# Antibody Fv swaps against a Lysinibacillus acyl carrier protein

The target is an acyl carrier protein from Lysinibacillus.

Target sequence: MDNNIYEKILNILQEIRPDINFTSSEGLISNEILDSFDVITIISLIMEEFLIKIDVDDITPEYFDSVTNIVTLVQKNINHG

Starting Fv, numbered sequentially along each chain: VH: QVQLVQSGAEVKKPGASVKVSCKASGYTFTLYDISWVRQAPGQGLEWMGWIDPDDGETSYNQKLQGRVTMTTDTSTSTAYMELRSLRSDDTAVYYCARLPFHRSSPEMYWGQGTLVTVSS VL: DIVMTQSPDSLAVSLGERATINCKSSQSLLFENFKLNYLTWYQQKPGQPPKLLIYWASFRASGVPDRFSGSGSGTDFTLTISSLQAEDVAVYYCQSYLNSKLTFGQGTKLEIK

All structures and outcomes here come from computational prediction, and no binding has been measured.

## Trial 1: VH phenylalanine 101 to leucine

VH Phe101, in CDR-H3, has no consistent contact with the target in the starting design, our first baseline. With leucine, the design ranks lower and cannot be placed reliably on the target. The contacts do not explain the drop.

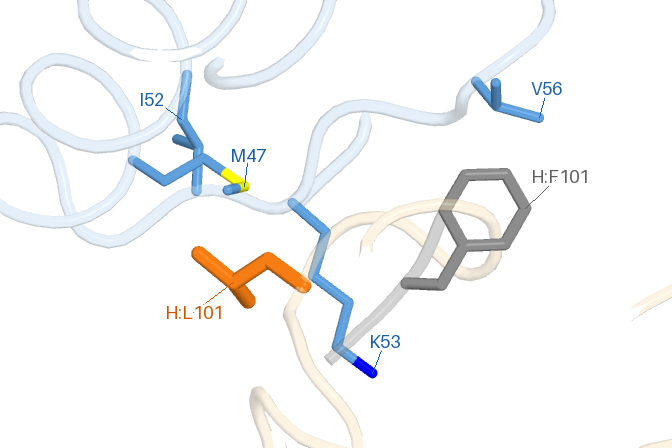
VH phenylalanine 101 to leucine near target Met47, Ile52, Lys53 and Val56, with the old side chain gray, the new one orange and the target blue. In every panel, a dashed line is a polar contact in that particular model; the description keeps to bonds found in a majority of the models.

## Trial 2: VH threonine 30 to glutamate

VH Thr30, in CDR-H1, grazes target Lys53. The swap leaves predicted affinity about level. Glutamate finds no lasting partner despite its negative charge, and VL Phe59 loses contact with target Ile40.

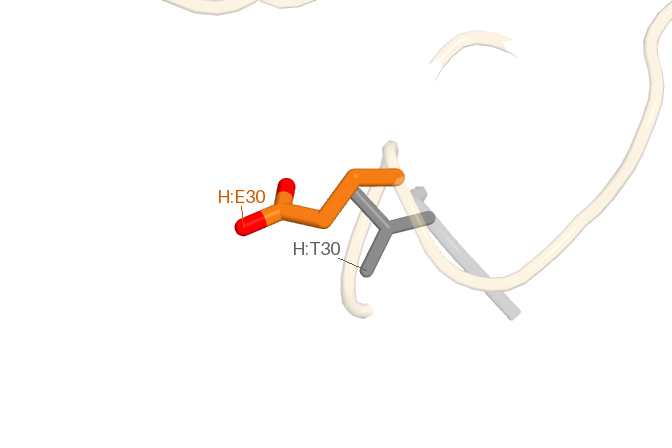
VH threonine 30 to glutamate, with no target residue close enough to draw.

## Trial 3: VH leucine 31 to tryptophan

VH Leu31 rests against target Leu51. The tryptophan variant is expected to be a far weaker binder. It has no dependable placement, possibly because the large, rigid ring cannot fit where leucine sits.

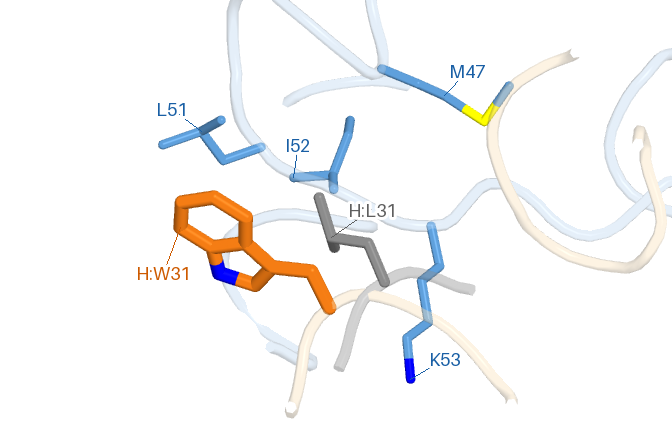
VH leucine 31 to tryptophan beside target Met47, Leu51, Ile52 and Lys53.

## Trial 4: VH tyrosine 32 to histidine and arginine 103 to isoleucine

VH Tyr32 hydrogen-bonds to target Glu48, while VH Arg103 holds no stable contact. Together the swaps rank about even with the baseline. Histidine only brushes target Lys53, and isoleucine just reaches target Ile43. Either both swaps matter little or their effects cancel.

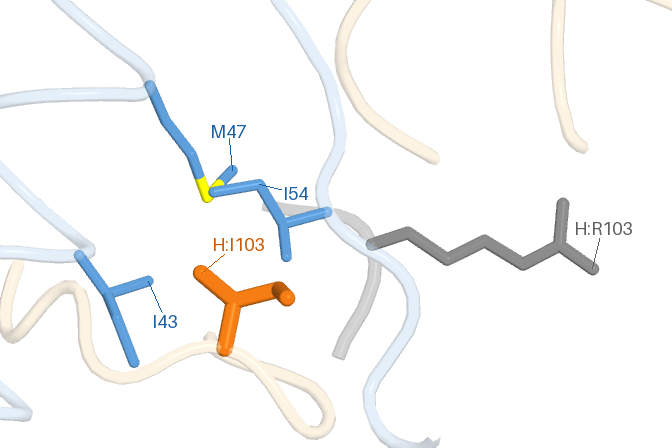
VH arginine 103 to isoleucine near target Ile43, Met47 and Ile54.

## Trial 5: VH histidine 102 to methionine

VH His102 lies against target Val56. Predicted affinity hardly moves. Methionine leans on target Ile59 instead, apparently trading one nonpolar contact for an equivalent one.

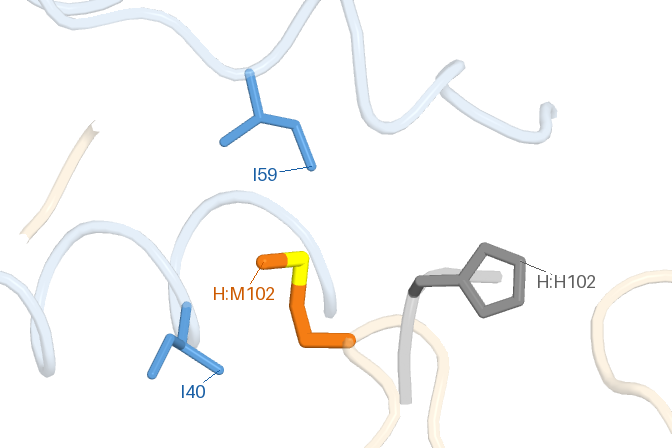
VH histidine 102 to methionine near target Ile40 and Ile59.

## Trial 6: VH aspartate 52 to glycine and VL phenylalanine 34 to isoleucine

VH Asp52 forms a salt bridge with target Lys53. VL Phe34, in CDR-L1, nestles among target Ile29, Val39, Ile59, Thr60, Pro61 and Phe64. The variant ranks much like the baseline.

Glycine only skims Lys53, but VH Asp54 picks up a salt bridge to it. Isoleucine keeps the contact with target Ile59 and hydrogen-bonds through its backbone to target Ser36, while VL Asn33 lets go of target Ile59 and Pro61. The new polar contacts may offset the losses.

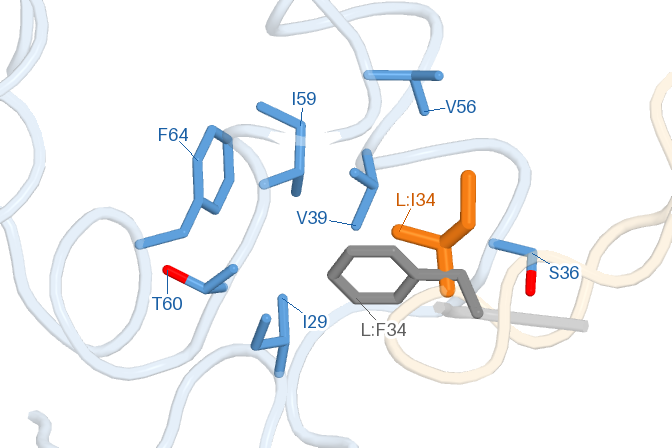
VL phenylalanine 34 to isoleucine among target Ile29, Ser36, Val39, Ile59 and Phe64.

## Trial 7: VH aspartate 52 to serine

This time the salt-bridging VH Asp52 changes alone. Predicted affinity is essentially unchanged. Serine hydrogen-bonds to target Lys53, which suggests that this position does not need a charge.

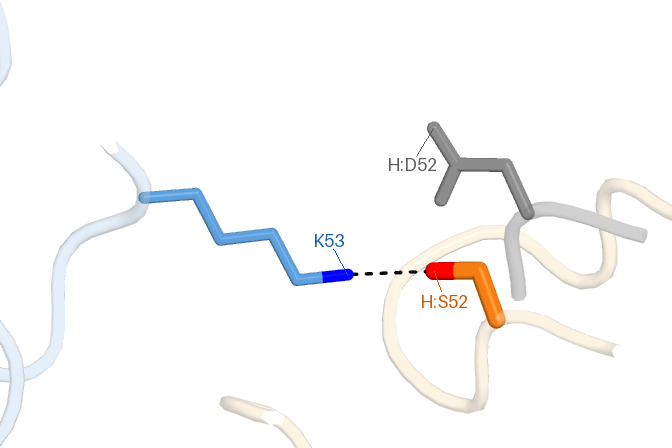
VH aspartate 52 to serine beside target Lys53.

## Trial 8: VH leucine 99 to glutamine, VH arginine 103 to tryptophan and VL tyrosine 38 to phenylalanine

None of these residues engages the target consistently in the baseline. The combination ranks higher and becomes the new baseline.

VH Trp103 settles against target Ile40, Met47, Val56 and Ile59 and hydrogen-bonds to the backbone of target Ile54. VH Gln99 makes no regular contact, and VL Phe38 grazes target Val56. Elsewhere, VH Phe101 meets target Leu51, VH Ser104 hydrogen-bonds to target Ser44, and the VL Phe34 backbone bonds to target Ser36. The salt bridges from VH Asp33 and Asp52 to target Lys53 drop out.

Tryptophan plausibly suits this patch, offering a broad nonpolar face and a hydrogen-bond donor that isoleucine lacks. However, no trial separates its effect from those of the accompanying swaps.

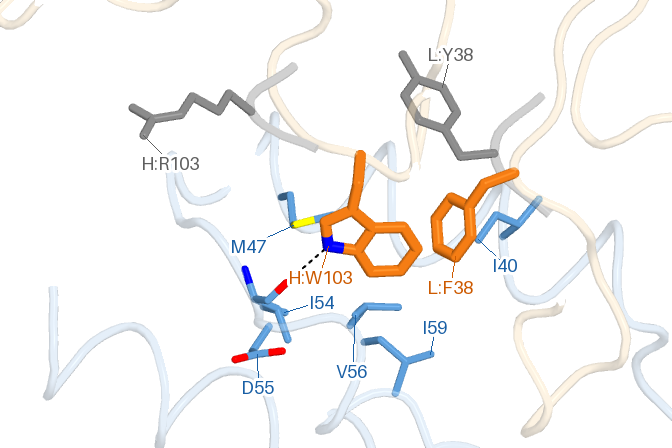
VH arginine 103 to tryptophan and VL tyrosine 38 to phenylalanine, with target Ile40, Met47, Ile54, Val56 and Ile59.

## Trial 9: VH threonine 30 to aspartate and methionine 108 to aspartate

Neither VH Thr30 nor VH Met108 has a persistent target contact in this baseline. Predicted affinity is higher with the pair, and both swaps carry forward.

VH Asp30 makes a backbone hydrogen bond with target Lys53, while VH Asp108 has no stable partner on the target. VH Leu31 gains target Glu48 and Ile52, and VH Tyr32 regains its bond to Glu48. VH Phe101 leaves target Leu51 and Ile52, and VH His102 leaves target Met47. Better seating of CDR-H1 may explain the gain, though neither swap can be credited alone.

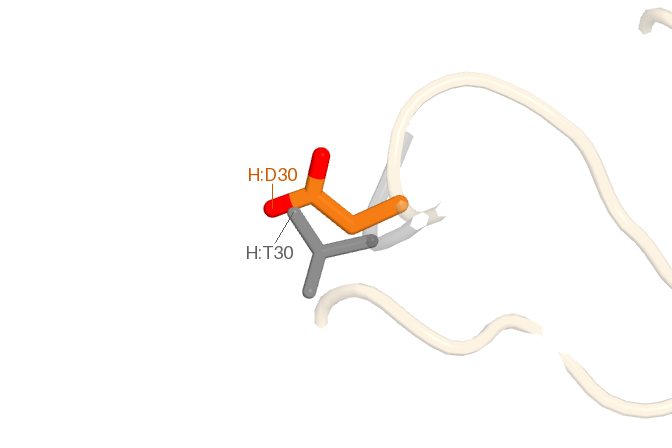
VH threonine 30 to aspartate, with no target residue within drawing range.

## Trial 10: VH tyrosine 32 to serine, VL phenylalanine 31 to tyrosine and VL phenylalanine 59 to leucine

VH Tyr32 both presses against and hydrogen-bonds to target Glu48. VL Phe31 covers target Val56 and Ile59, and VL Phe59 touches target Phe37. This variant is expected to be a weaker binder, so the baseline stays.

Serine merely brushes target Lys53, and VH Leu31 also loses Glu48. VL Tyr31 exchanges its packing for a hydrogen bond to the target Ile59 backbone, VL Leu59 keeps Phe37, and the VL Phe34 backbone bonds to target Ser36. Lost aromatic packing is a possible cause, but the swaps are not tested separately.

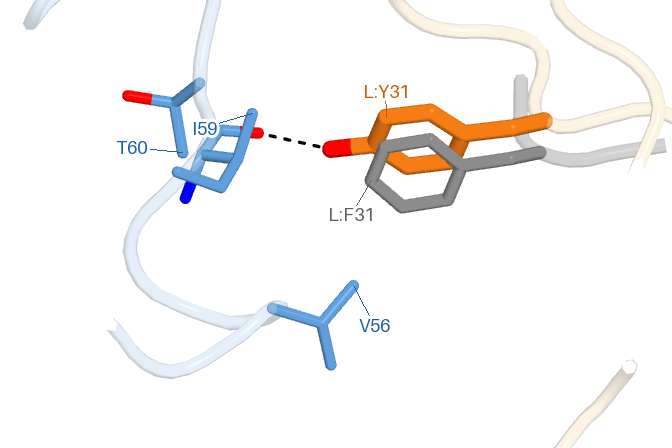
VL phenylalanine 31 to tyrosine beside target Val56, Ile59 and Thr60.

## Trial 11: VH phenylalanine 101 to leucine

VH Phe101 now sits against target Met47 and Lys53. On this baseline, leucine ranks about the same. It retains Met47, while VH Leu31 loses target Glu48. The same swap ranks lower in trial 1, so its effect seems to depend on the surrounding sequence.

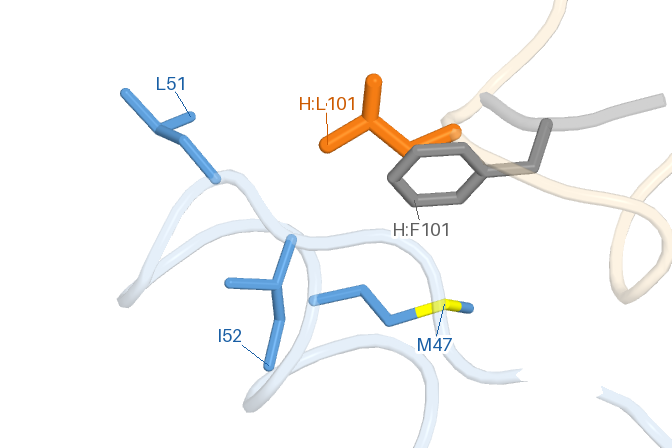
VH phenylalanine 101 to leucine near target Met47, Leu51 and Ile52.

## Trial 12: VL tyrosine 55 to leucine

The framework residue VL Tyr55 lightly touches target Phe37 and Ile40. The swap makes little difference to predicted affinity. Leucine holds neither contact, suggesting that they contribute little. VH Trp103 adds packing with target Ile54, and VH Phe101 loses target Met47.

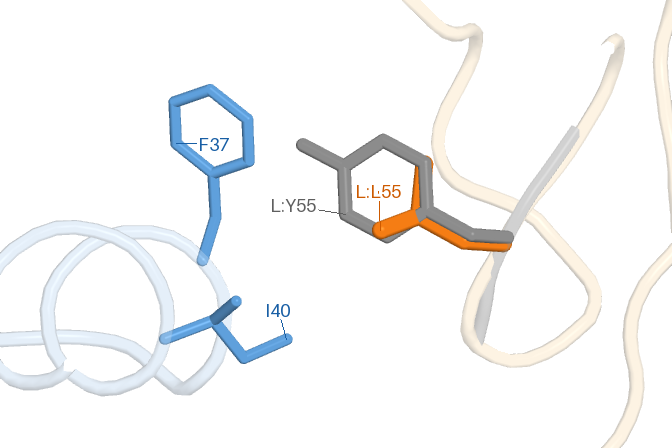
VL tyrosine 55 to leucine near target Phe37 and Ile40.

## Trial 13: VL leucine 102 to tryptophan

VL Leu102, in CDR-L3, makes no sustained contact with the target. The tryptophan variant is expected to be a stronger binder and takes over as the baseline. Tryptophan makes no sustained contact either, but VH Pro100 now meets target Met47. The benefit may be indirect, perhaps through support of CDR-H3.

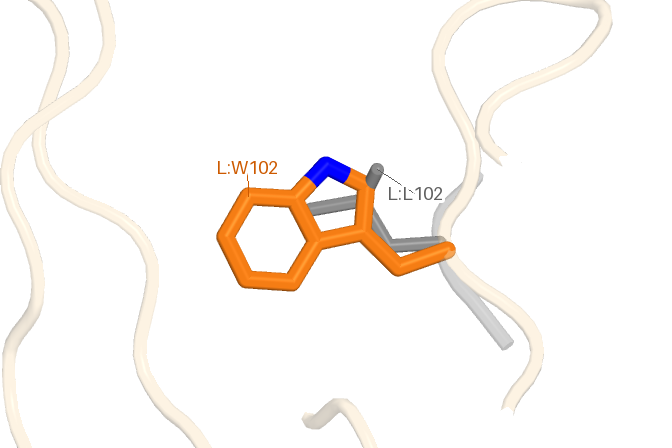
VL leucine 102 to tryptophan, with no target residue near enough to show.

## Trial 14: VH aspartate 30 to glutamate

In the current baseline, VH Asp30 only grazes target Lys53. The ranking holds roughly steady. Glutamate makes a backbone hydrogen bond with Lys53, but as in trial 2, the longer acid brings no evident advantage.

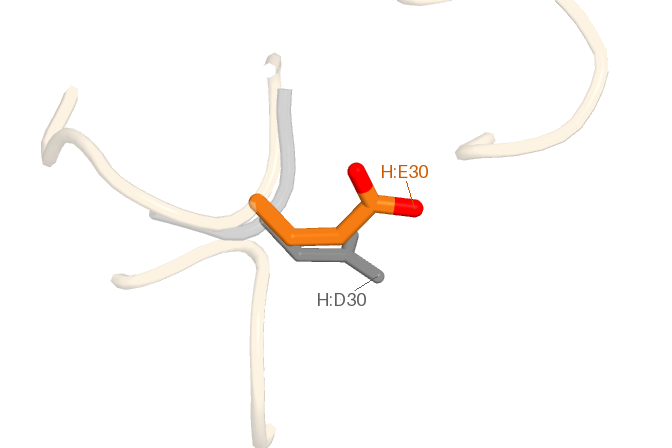
VH aspartate 30 to glutamate, with no target residue close enough to appear.

## Trial 15: VL leucine 36 to threonine

VL Leu36, in CDR-L1, fits against target Ser36 and Ile40. Predicted affinity is far lower with threonine. It keeps neither contact, and VH Trp103 loses its bond to the target Ile54 backbone while picking up target Ile43. The shorter, more polar side chain probably leaves Ile40 poorly covered and lets the interface shift.

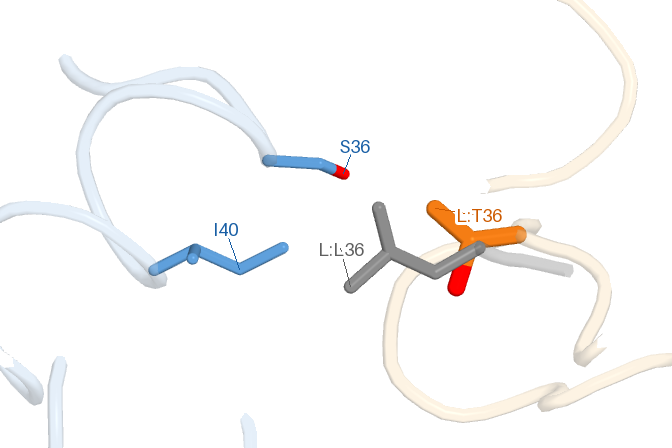
VL leucine 36 to threonine beside target Ser36 and Ile40.

## Trial 16: VH leucine 31 to glutamine

VH Leu31 now contacts target Met47, Leu51 and Ile52. Glutamine ranks about level, leaving the baseline in place. It keeps Leu51 and hydrogen-bonds to the backbones of Met47 and Ile52. These bonds may compensate as VH Tyr32 loses its bond to target Glu48 and VH Pro100 and Phe101 lose Met47.

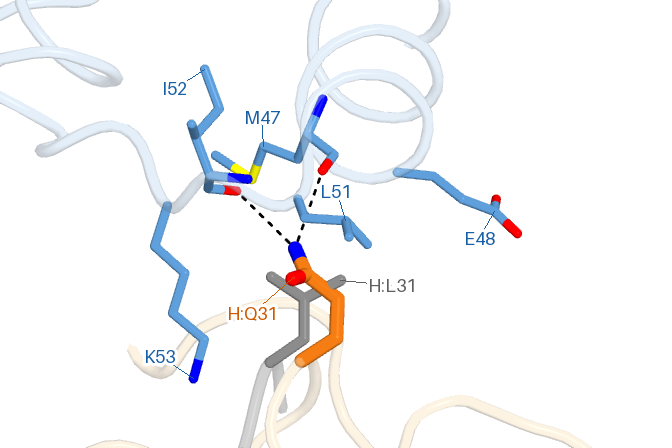
VH leucine 31 to glutamine among target Met47, Glu48, Leu51, Ile52 and Lys53.

## The final design

The best design comes from trial 13. It carries VH Asp30, Gln99, Trp103 and Asp108 with VL Phe38 and Trp102. It ranks far higher than the start, and its interface is predicted with moderate confidence.

Final sequence: VH: QVQLVQSGAEVKKPGASVKVSCKASGYTFDLYDISWVRQAPGQGLEWMGWIDPDDGETSYNQKLQGRVTMTTDTSTSTAYMELRSLRSDDTAVYYCARQPFHWSSPEDYWGQGTLVTVSS VL: DIVMTQSPDSLAVSLGERATINCKSSQSLLFENFKLNFLTWYQQKPGQPPKLLIYWASFRASGVPDRFSGSGSGTDFTLTISSLQAEDVAVYYCQSYLNSKWTFGQGTKLEIK

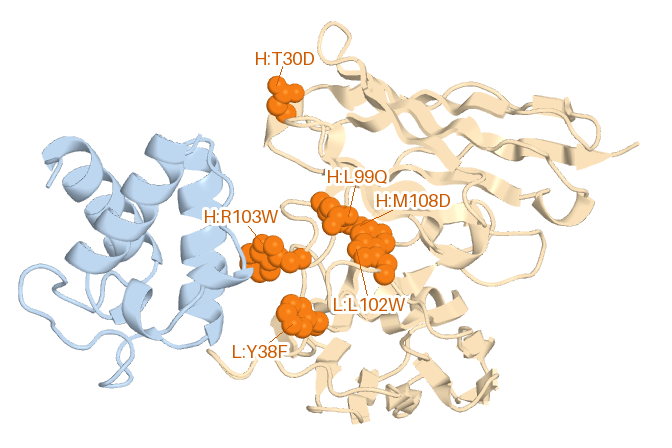
The final complex, with the target pale blue, the binder pale orange and the side chains that differ from the start as orange spheres.

## What this target wants from a binder

The predictions favor broad nonpolar coverage of target Ile40, Met47, Val56 and Ile59. VL Leu36 has the clearest support, since threonine there ranks far lower. VH Trp103 adds a large ring and a bond to the target Ile54 backbone, although it arrives with other swaps. VL Phe31, Phe34, Trp56 and Phe59 extend the aromatic surface, with isoleucine tolerated at VL 34 in a paired swap. Tryptophan at VL 102 is favored without any steady target contact.

Near target Leu51, the predictions favor a medium-sized side chain at VH 31, either leucine or glutamine. In the final model, VH Tyr32 bonds to target Glu48, and VH Asp33 and Asp52 again form salt bridges with target Lys53, though the charge at VH 52 appears dispensable in the starting design.

The changes to avoid, by these predictions, are tryptophan at VH 31, threonine at VL 36, and the combination of VH Ser32 with VL Tyr31 and Leu59. Leucine at VH 101 offers no predicted gain in either background tried.